# Shaping a minibinder for a peptidoglycan binding-like domain

The target is a peptidoglycan binding-like domain-containing protein from a Verrucomicrobiota bacterium.

Target sequence: MDAFHRHRHEWHDRDWWHNHCDTIVFVTTGYYFLDGSYWYPAFGYDPLNSYYDYDGPIYTYGNLLPDEVIANVQVALQNAGYYFGQITGSLSFDTRAALANFQRDYGLEITGAIDEATVGTLGLSQSDSEFQTDSQF

Starting binder: SLADYYNMSEEELEEFLEELIEAVKKSSGGKADYEVALAILAGYEDYFEDFEKVLEIFEKVFKKFQ

Predicted structure:
Amino acid sequence: MDAFHRHRHEWHDRDWWHNHCDTIVFVTTGYYFLDGSYWYPAFGYDPLNSYYDYDGPIYTYGNLLPDEVIANVQVALQNAGYYFGQITGSLSFDTRAALANFQRDYGLEITGAIDEATVGTLGLSQSDSEFQTDSQF
Amino acid sequence: SLADYYNMSEEELEEFLEELIEAVKKSSGGKADYEVALAILAGYEDYFEDFEKVLEIFEKVFKKFQ
């Protein structure tokens, strides 16, 4: 199922979200729900206290929250020479531009979004078990 | 929010697009790649009532960065 078309602008009141979603988290400035391996804005859950820089899906790995994934992506993009801003955990224009330039250069779909292929190409979704083996000494 | 984008004046829209293109320029060593800027802009399509108009203004604004 195409993550970019799933849950697009899906608005519900708070009771609906409580009755239909097991995982809703508050992250930085807004509430997100988890469906599959993607976080999505929980529009309507608390509209007076929610703000989203980017309202599309955010791929997650290792049970990371939206801001944790974004921060890891920002660090990886910085190390790769694409991102020069602060590590904010937010998908601002600077972060999305770095993503899109990286995606263009690596032959990925140019979306400016955090998807599975991009996270994999950045080396972020790889198992930490390789480091666990080394670190036991 | 969608409401904010629906109420943008043309001048406000030009400023929005300039900020977007500036971000692309900063992340690519001083050159704003058209395909990259367009892909980012496409992610905001649902924020605008008339996205074709937005694209027309984008083309005009982007020429300033060439």

All structures and binding outcomes here are computer predictions, and none has been measured.

## Helix 2 and its neighbours

Round 1. What does E19D/A23V/K26N, all in helix 2, do to the starting design?

Result: It is predicted to be damaging. The shorter Asp19 loses touch with target Phe93, and neutral Asn26 gives up the salt bridge to target Asp94. Val23 reaches both target residues, but apparently does not compensate. The starting design remains the incumbent.

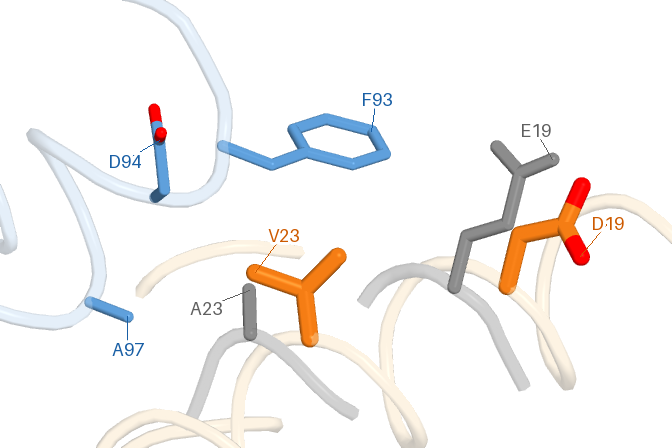
A23V and E19D by target Phe93, Asp94 and Ala97, with old side chains gray, new ones orange and the target's residues blue. These views use one predicted model apiece and draw its polar contacts as dashes; some don't hold up in repeat predictions, and the text doesn't count them.

Round 2. How does F16A/A23V/A39T compare?

Result: This set is predicted to be damaging too. Val23 again adds target Asp94, and Thr39 extends from target Ile110 to Thr111. Ala16, however, lacks the ring that lay against target Phe93, a plausible cost. Nothing is kept.

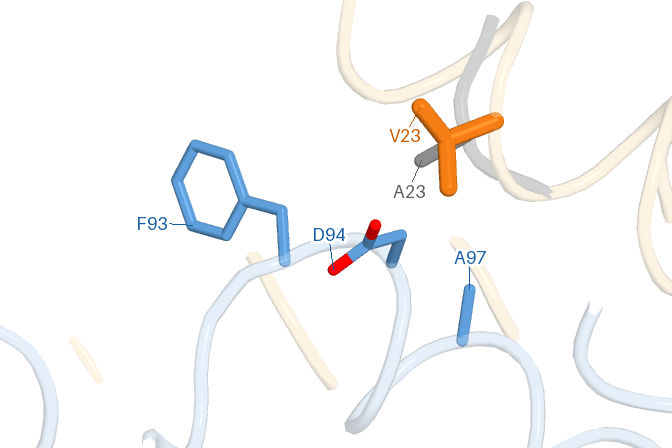
A23V near target Phe93, Asp94 and Ala97.

Round 3. What follows from V24W/D33M/Y44W?

Result: The changes are predicted to be severely damaging, and the binder has no reliable placement. Met33 cannot replace the salt bridge from Asp33 to target Arg104. Tryptophan may also crowd position 24, which grazed target Ala97 and Asn101, or position 44, which met target Phe93.

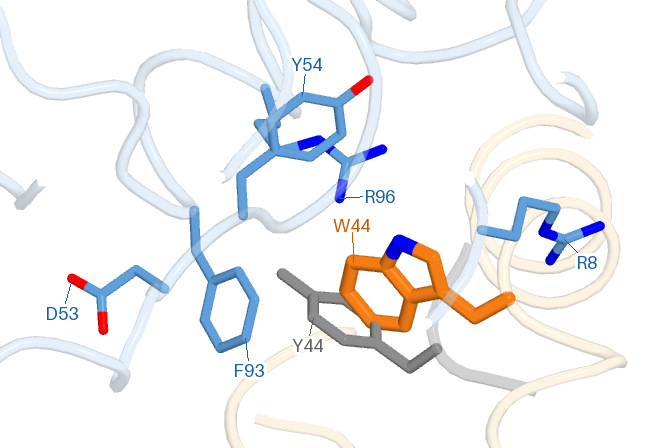
Y44W among target Arg8, Asp53, Tyr54, Phe93 and Arg96.

## Helix 3 and the target's Arg96

Round 4. How does the design respond to K26F/A39F/I40L?

Result: The set is predicted to be tolerated, about level with the incumbent, which stays. Phe39 keeps the contact with target Ile110, while Leu40 retains target Arg96 and Ala97 but loses Ala100 and a backbone hydrogen bond to Arg96. Phe26 only brushes target Phe84, so the salt bridge to target Asp94 seems dispensable in this combination.

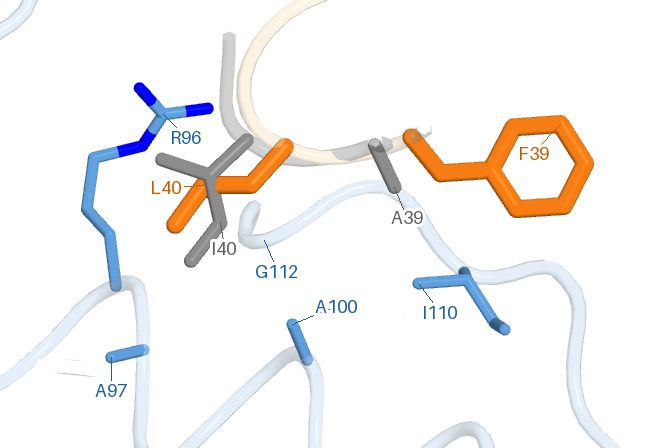
I40L and A39F beside target Arg96, Ala97, Ala100 and Ile110.

Round 5. What comes of L20I/I40V/G43N?

Result: These changes are predicted to be strongly advantageous. Gly43 had no lasting contact, whereas Asn43 rests against target Arg96 and hydrogen-bonds to it and to the backbone of target Thr111. The smaller Val40 keeps target Arg96 and Ala97 but gives up Ala100 and the backbone bond. Ile20 stays on target Phe93, and binder Tyr44 gains target Arg96.

An amide can both donate and accept hydrogen bonds, making Asn43 a likely contributor, though its effect is not isolated. All three changes enter the new incumbent.

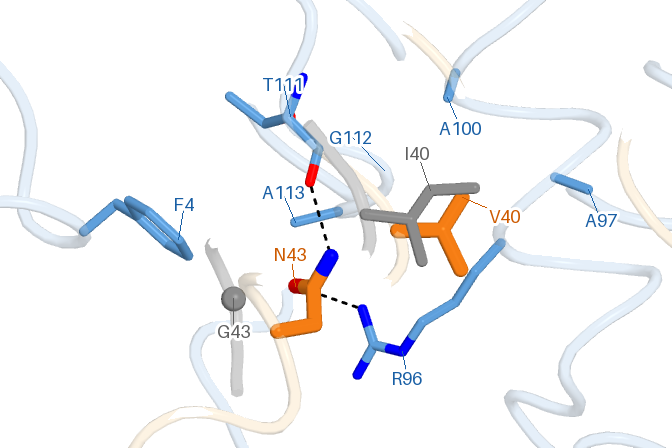
I40V and G43N near target Arg96, Ala97, Ala100 and Thr111.

## The edges of the interface

Round 6. What is the effect of E22F/S28G/A42G?

Result: The prediction is advantageous, and all three are carried forward in a new incumbent. Position 22 makes no lasting contact, loop position 28 still skims target Asn101, and Gly42 just reaches target Arg6. Binder Ser27 moves its hydrogen bond from the backbone of target Tyr82 to that of Ala97. A more flexible loop might help it settle, but the contacts do not clearly explain the gain.

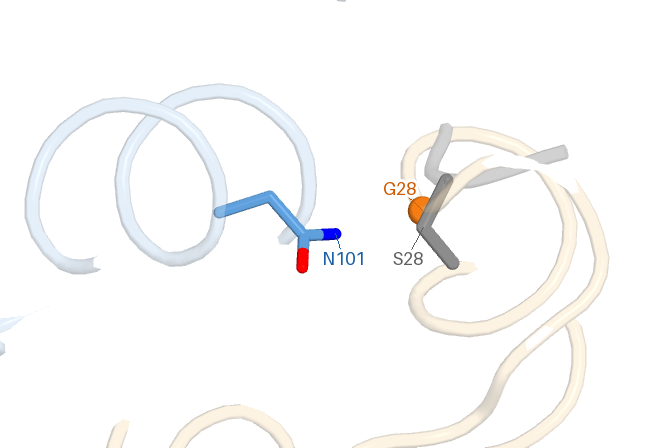
S28G next to target Asn101.

Round 7. Where does E10D/K25M/K26R leave the design?

Result: It is predicted to be damaging. Positions 10 and 25 stay clear of the target, and Arg26 preserves the salt bridge to target Asp94. Elsewhere, binder Asp46 comes close to target Asp55. These like charges may repel, although binder Ser27 and Tyr47 also gain hydrogen bonds.

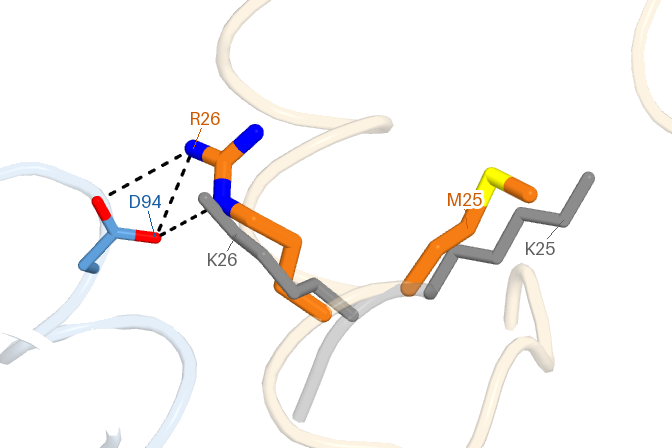
K26R and K25M, with target Asp94.

Round 8. And S9N/L13I/K26R?

Result: This combination is predicted to be tolerated, with no real gain, so the incumbent stands. Positions 9 and 13 remain off the interface, and Arg26 again pairs with target Asp94. Arginine alone is therefore unlikely to explain the previous round.

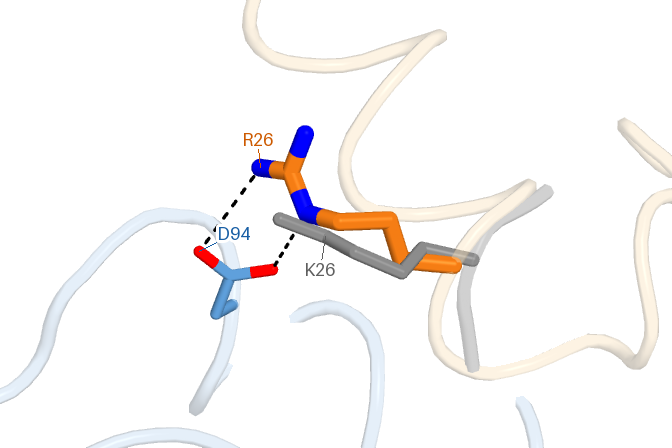
K26R facing target Asp94.

Round 9. What happens with Y6R/A23Y/Y47I?

Result: A severely damaging effect is predicted. Ile47 loses the contacts that tyrosine made with target His9 and Tyr54. Tyr23 meets target Phe93 and Asp94 as alanine did, but its bulk may disturb binder Lys26, which loses its salt bridge. Position 6, in helix 1, has no lasting contact before or after.

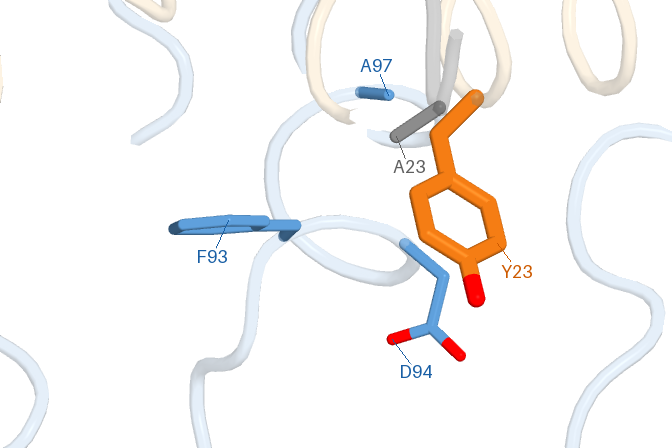
A23Y by target Phe93, Asp94 and Ala97.

## Helix 3 against the target helix

Round 10. How does V40M/N43A/D46E fare?

Result: The trio is predicted to be damaging. The longer Met40 reaches target Ala100, and Glu46 forms a salt bridge with target Arg8 and a hydrogen bond with His9. Ala43 makes a backbone bond to target Arg8 but loses the asparagine's bonds to target Arg96 and Thr111, which may matter more than these gains.

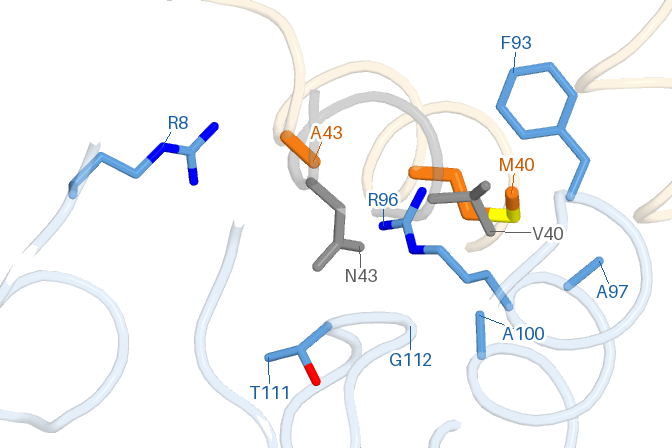
V40M and N43A near target Arg8, Arg96, Ala100 and Thr111.

Round 11. What does E19D/V24D/A39L bring?

Result: It is predicted to be severely damaging, leaving the binding arrangement uncertain. Val24 lay against target Ala97, and aspartate there probably puts a charge in nonpolar surroundings. The set also shortens Glu19, which touched target Phe93, and enlarges Ala39 beside target Ile110 and Thr111. Size alone at 39 is a weak explanation, given round 4.

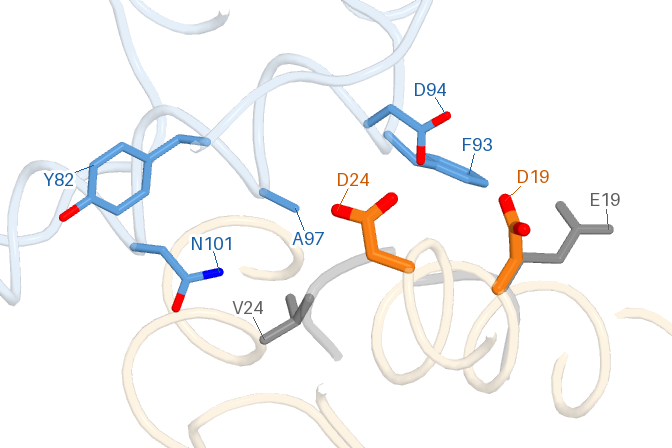
V24D and E19D laid onto the earlier design's pose, by target Phe93, Ala97 and Asn101.

Round 12. What about K26R/V36I/Y44E?

Result: Severely damaging is again the prediction, with no dependable docking. Since K26R was tolerated in round 8, suspicion falls on the others. Ile36 adds bulk where valine fitted against target Ala100, Asn101 and Arg104. Glu44 removes a ring that touched target Tyr54, Phe93 and Arg96.

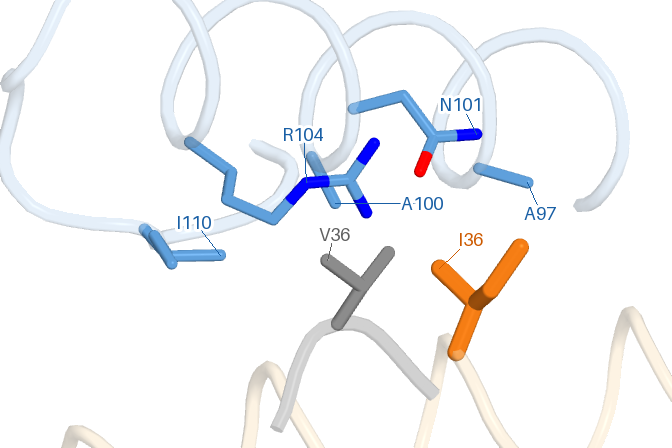
V36I among target Ala100, Asn101, Arg104 and Ile110.

Round 13. How does Y6L/V36L/V40I perform?

Result: The set is predicted to be severely damaging. Leu36 keeps valine's partners and adds target Ile110, Ile40 keeps target Arg96 and Ala97, and position 6 stays out of contact. Yet binder Val24 loses target Ala97 and Asn101. Larger side chains at 36 and 40 together may push helix 2 out of place.

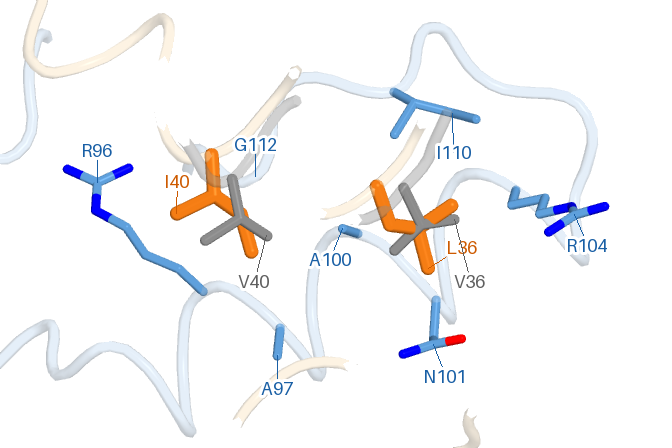
V36L and V40I beside target Arg96, Ala97, Ala100, Arg104 and Ile110.

Round 14. What results from Y5E/F16L/V40A?

Result: These changes are predicted to be severely damaging. Leu16 still meets target Phe93, and Glu5 comes faintly within reach of target Tyr51. Ala40 only grazes target Arg96 and Ala97, while binder Asn43 loses its hydrogen bond to that arginine and Lys26 its salt bridge. Alanine may be too small to support this patch.

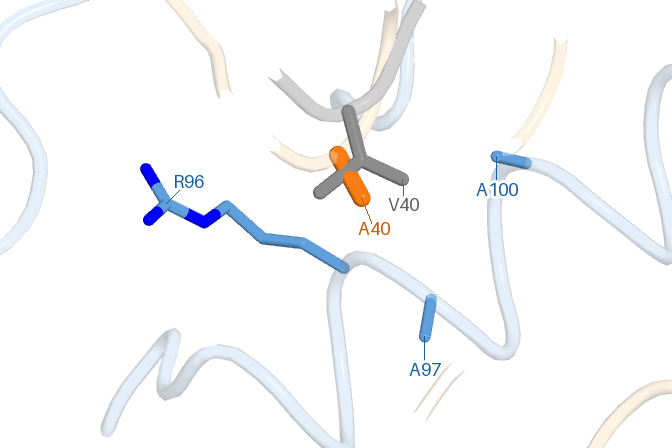
V40A near target Arg96, Ala97 and Ala100.

Round 15. What is the outcome of E35L/V36T/D46L?

Result: It is predicted to be severely damaging, and no trustworthy complex emerges. Thr36 resembles valine in shape but places a hydroxyl where a methyl sat, near target Ala100. Leucines replace Glu35, which touched target Ile110, and Asp46, whose charge suited nearby target Arg8. Any of these could contribute.

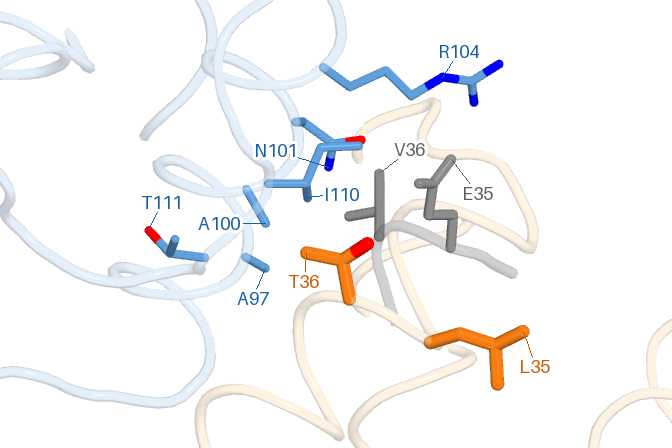
V36T and E35L laid onto the earlier design's pose, by target Ala100, Arg104 and Ile110.

Round 16. How does the binder take I20P/V36S/A39I?

Result: The combination is predicted to be severely damaging, and the binder shifts on the target. Ser36 trades valine's snug fit for a hydrogen bond to target Arg104. Pro20 still touches target Phe93, but proline tends to distort a helix. Ile39 keeps alanine's partners, target Ile110 and Thr111.

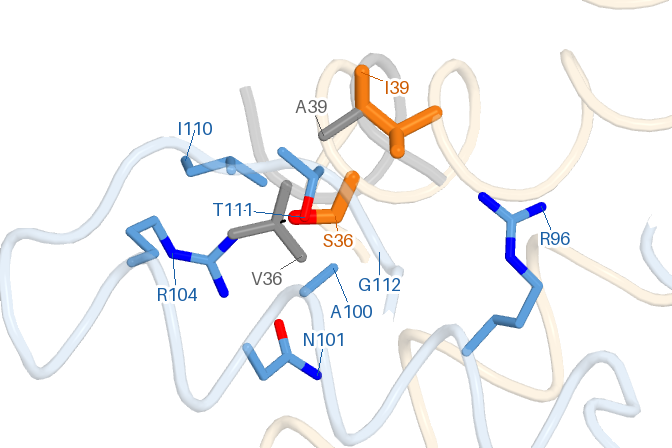
V36S and A39I near target Ala100, Arg104, Ile110 and Thr111.

Round 17. Where does D33Q/V36L/Y44H lead?

Result: The predicted effect is severely damaging, with the binder's position unresolved. Neutral Gln33 cannot form the salt bridge to target Arg104, Leu36 reshapes the neighbouring contact, and His44 offers target Tyr54, Phe93 and Arg96 a smaller, more polar ring. Their separate costs are unknown.

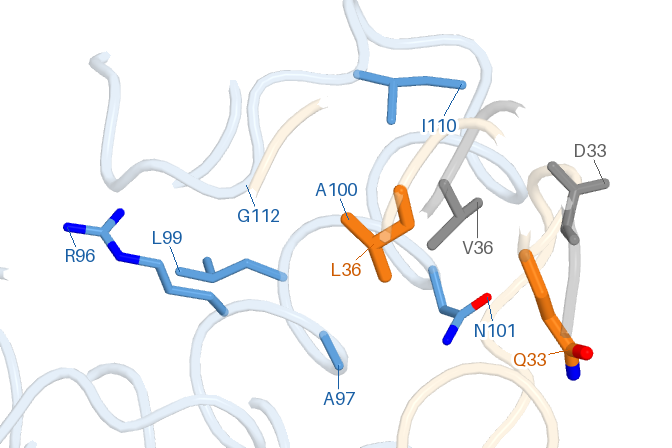
V36L and D33Q laid onto the earlier design's pose, by target Ala100, Asn101 and Ile110.

## Around the target's Arg96 and Asn101

Round 18. What does K26R/S27R/N43R do?

Result: It is predicted to be severely damaging. Arg26 keeps its salt bridge, but Arg27 exchanges serine's hydrogen bonds to target Ala97 and Asn101 for simple contact with target Tyr82 and Asn101. Arg43 still bonds to the backbone of target Thr111, yet loses the bond to target Arg96 and sets a positive charge beside it, probably causing repulsion.

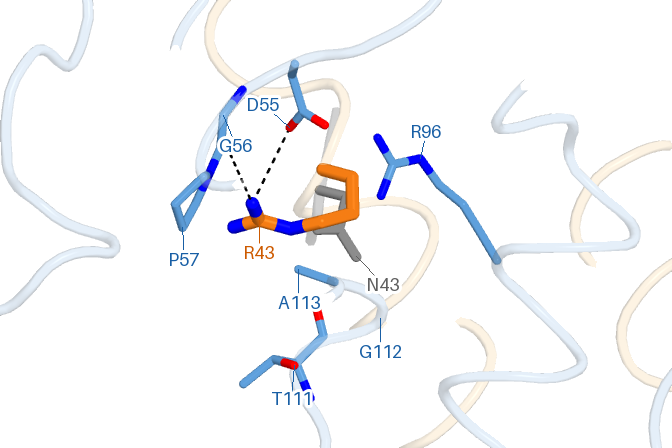
N43R among target Asp55, Arg96, Thr111, Gly112 and Ala113.

Round 19. How does Y6H/G28T/Y44K compare with the incumbent?

Result: This set is predicted to be severely damaging. Lys44 keeps target Phe93 and bonds to the backbone of target Asp53, but loses Tyr54 and brings a like charge near Arg96. Thr28 presses on target Asn101, while binder Ser27 loses its bond to target Ala97. Position 6 remains out of contact.

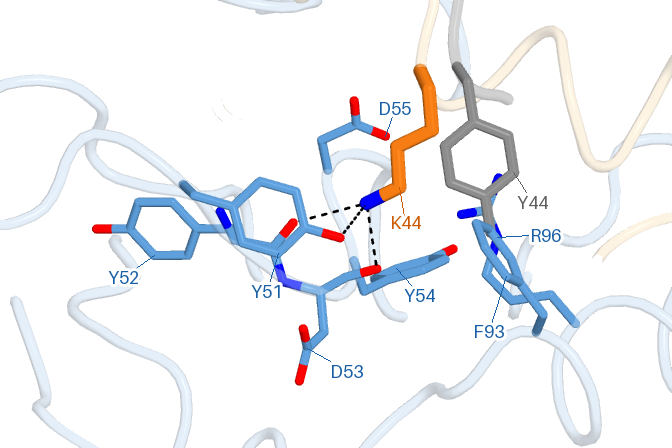
Y44K near target Asp53, Tyr54, Phe93 and Arg96.

## The whole interface

The best design is the incumbent from round 6, carrying L20I/E22F/S28G/I40V/A42G/G43N. It is predicted to be a large improvement on the start, with a confidently modelled interface.

Final binder: SLADYYNMSEEELEEFLEEIIFAVKKSGGGKADYEVALAVLGNYEDYFEDFEKVLEIFEKVFKKFQ

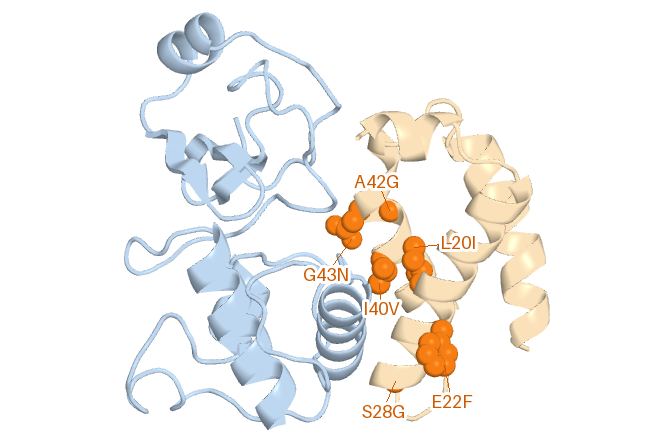
The final complex, with the target pale blue, the binder pale orange and side chains that differ from the start as orange spheres.

Because changes came in groups, each preference is an inference. The predictions favor surrounding target Phe93 with binder Phe16, Glu19, Ile20, a small Ala23 and aromatic Tyr44. Along the target helix from Arg96 to Arg104, they favor compact nonpolar side chains: valine at binder positions 24, 36 and 40, although leucine at 40 was tolerated in an earlier design. Every set replacing Val36 or Tyr44 fared much worse, as did every set replacing Tyr6, which makes no lasting contact and may support the fold.

For polar contacts, the predictions favor binder Asn43 at target Arg96 and Thr111, Ser27 at target Ala97 and Asn101, and Asp33 opposite target Arg104. At the end of helix 3, binder Asp46 and Tyr47 cover target Arg8, His9 and Tyr54. Binder position 26 appears more forgiving, with lysine or arginine pairing with target Asp94.

They disfavor positive charge beside target Arg96, polar or larger residues at binder position 36, bulk at 23, bulk or charge at 24, and proline within helix 2.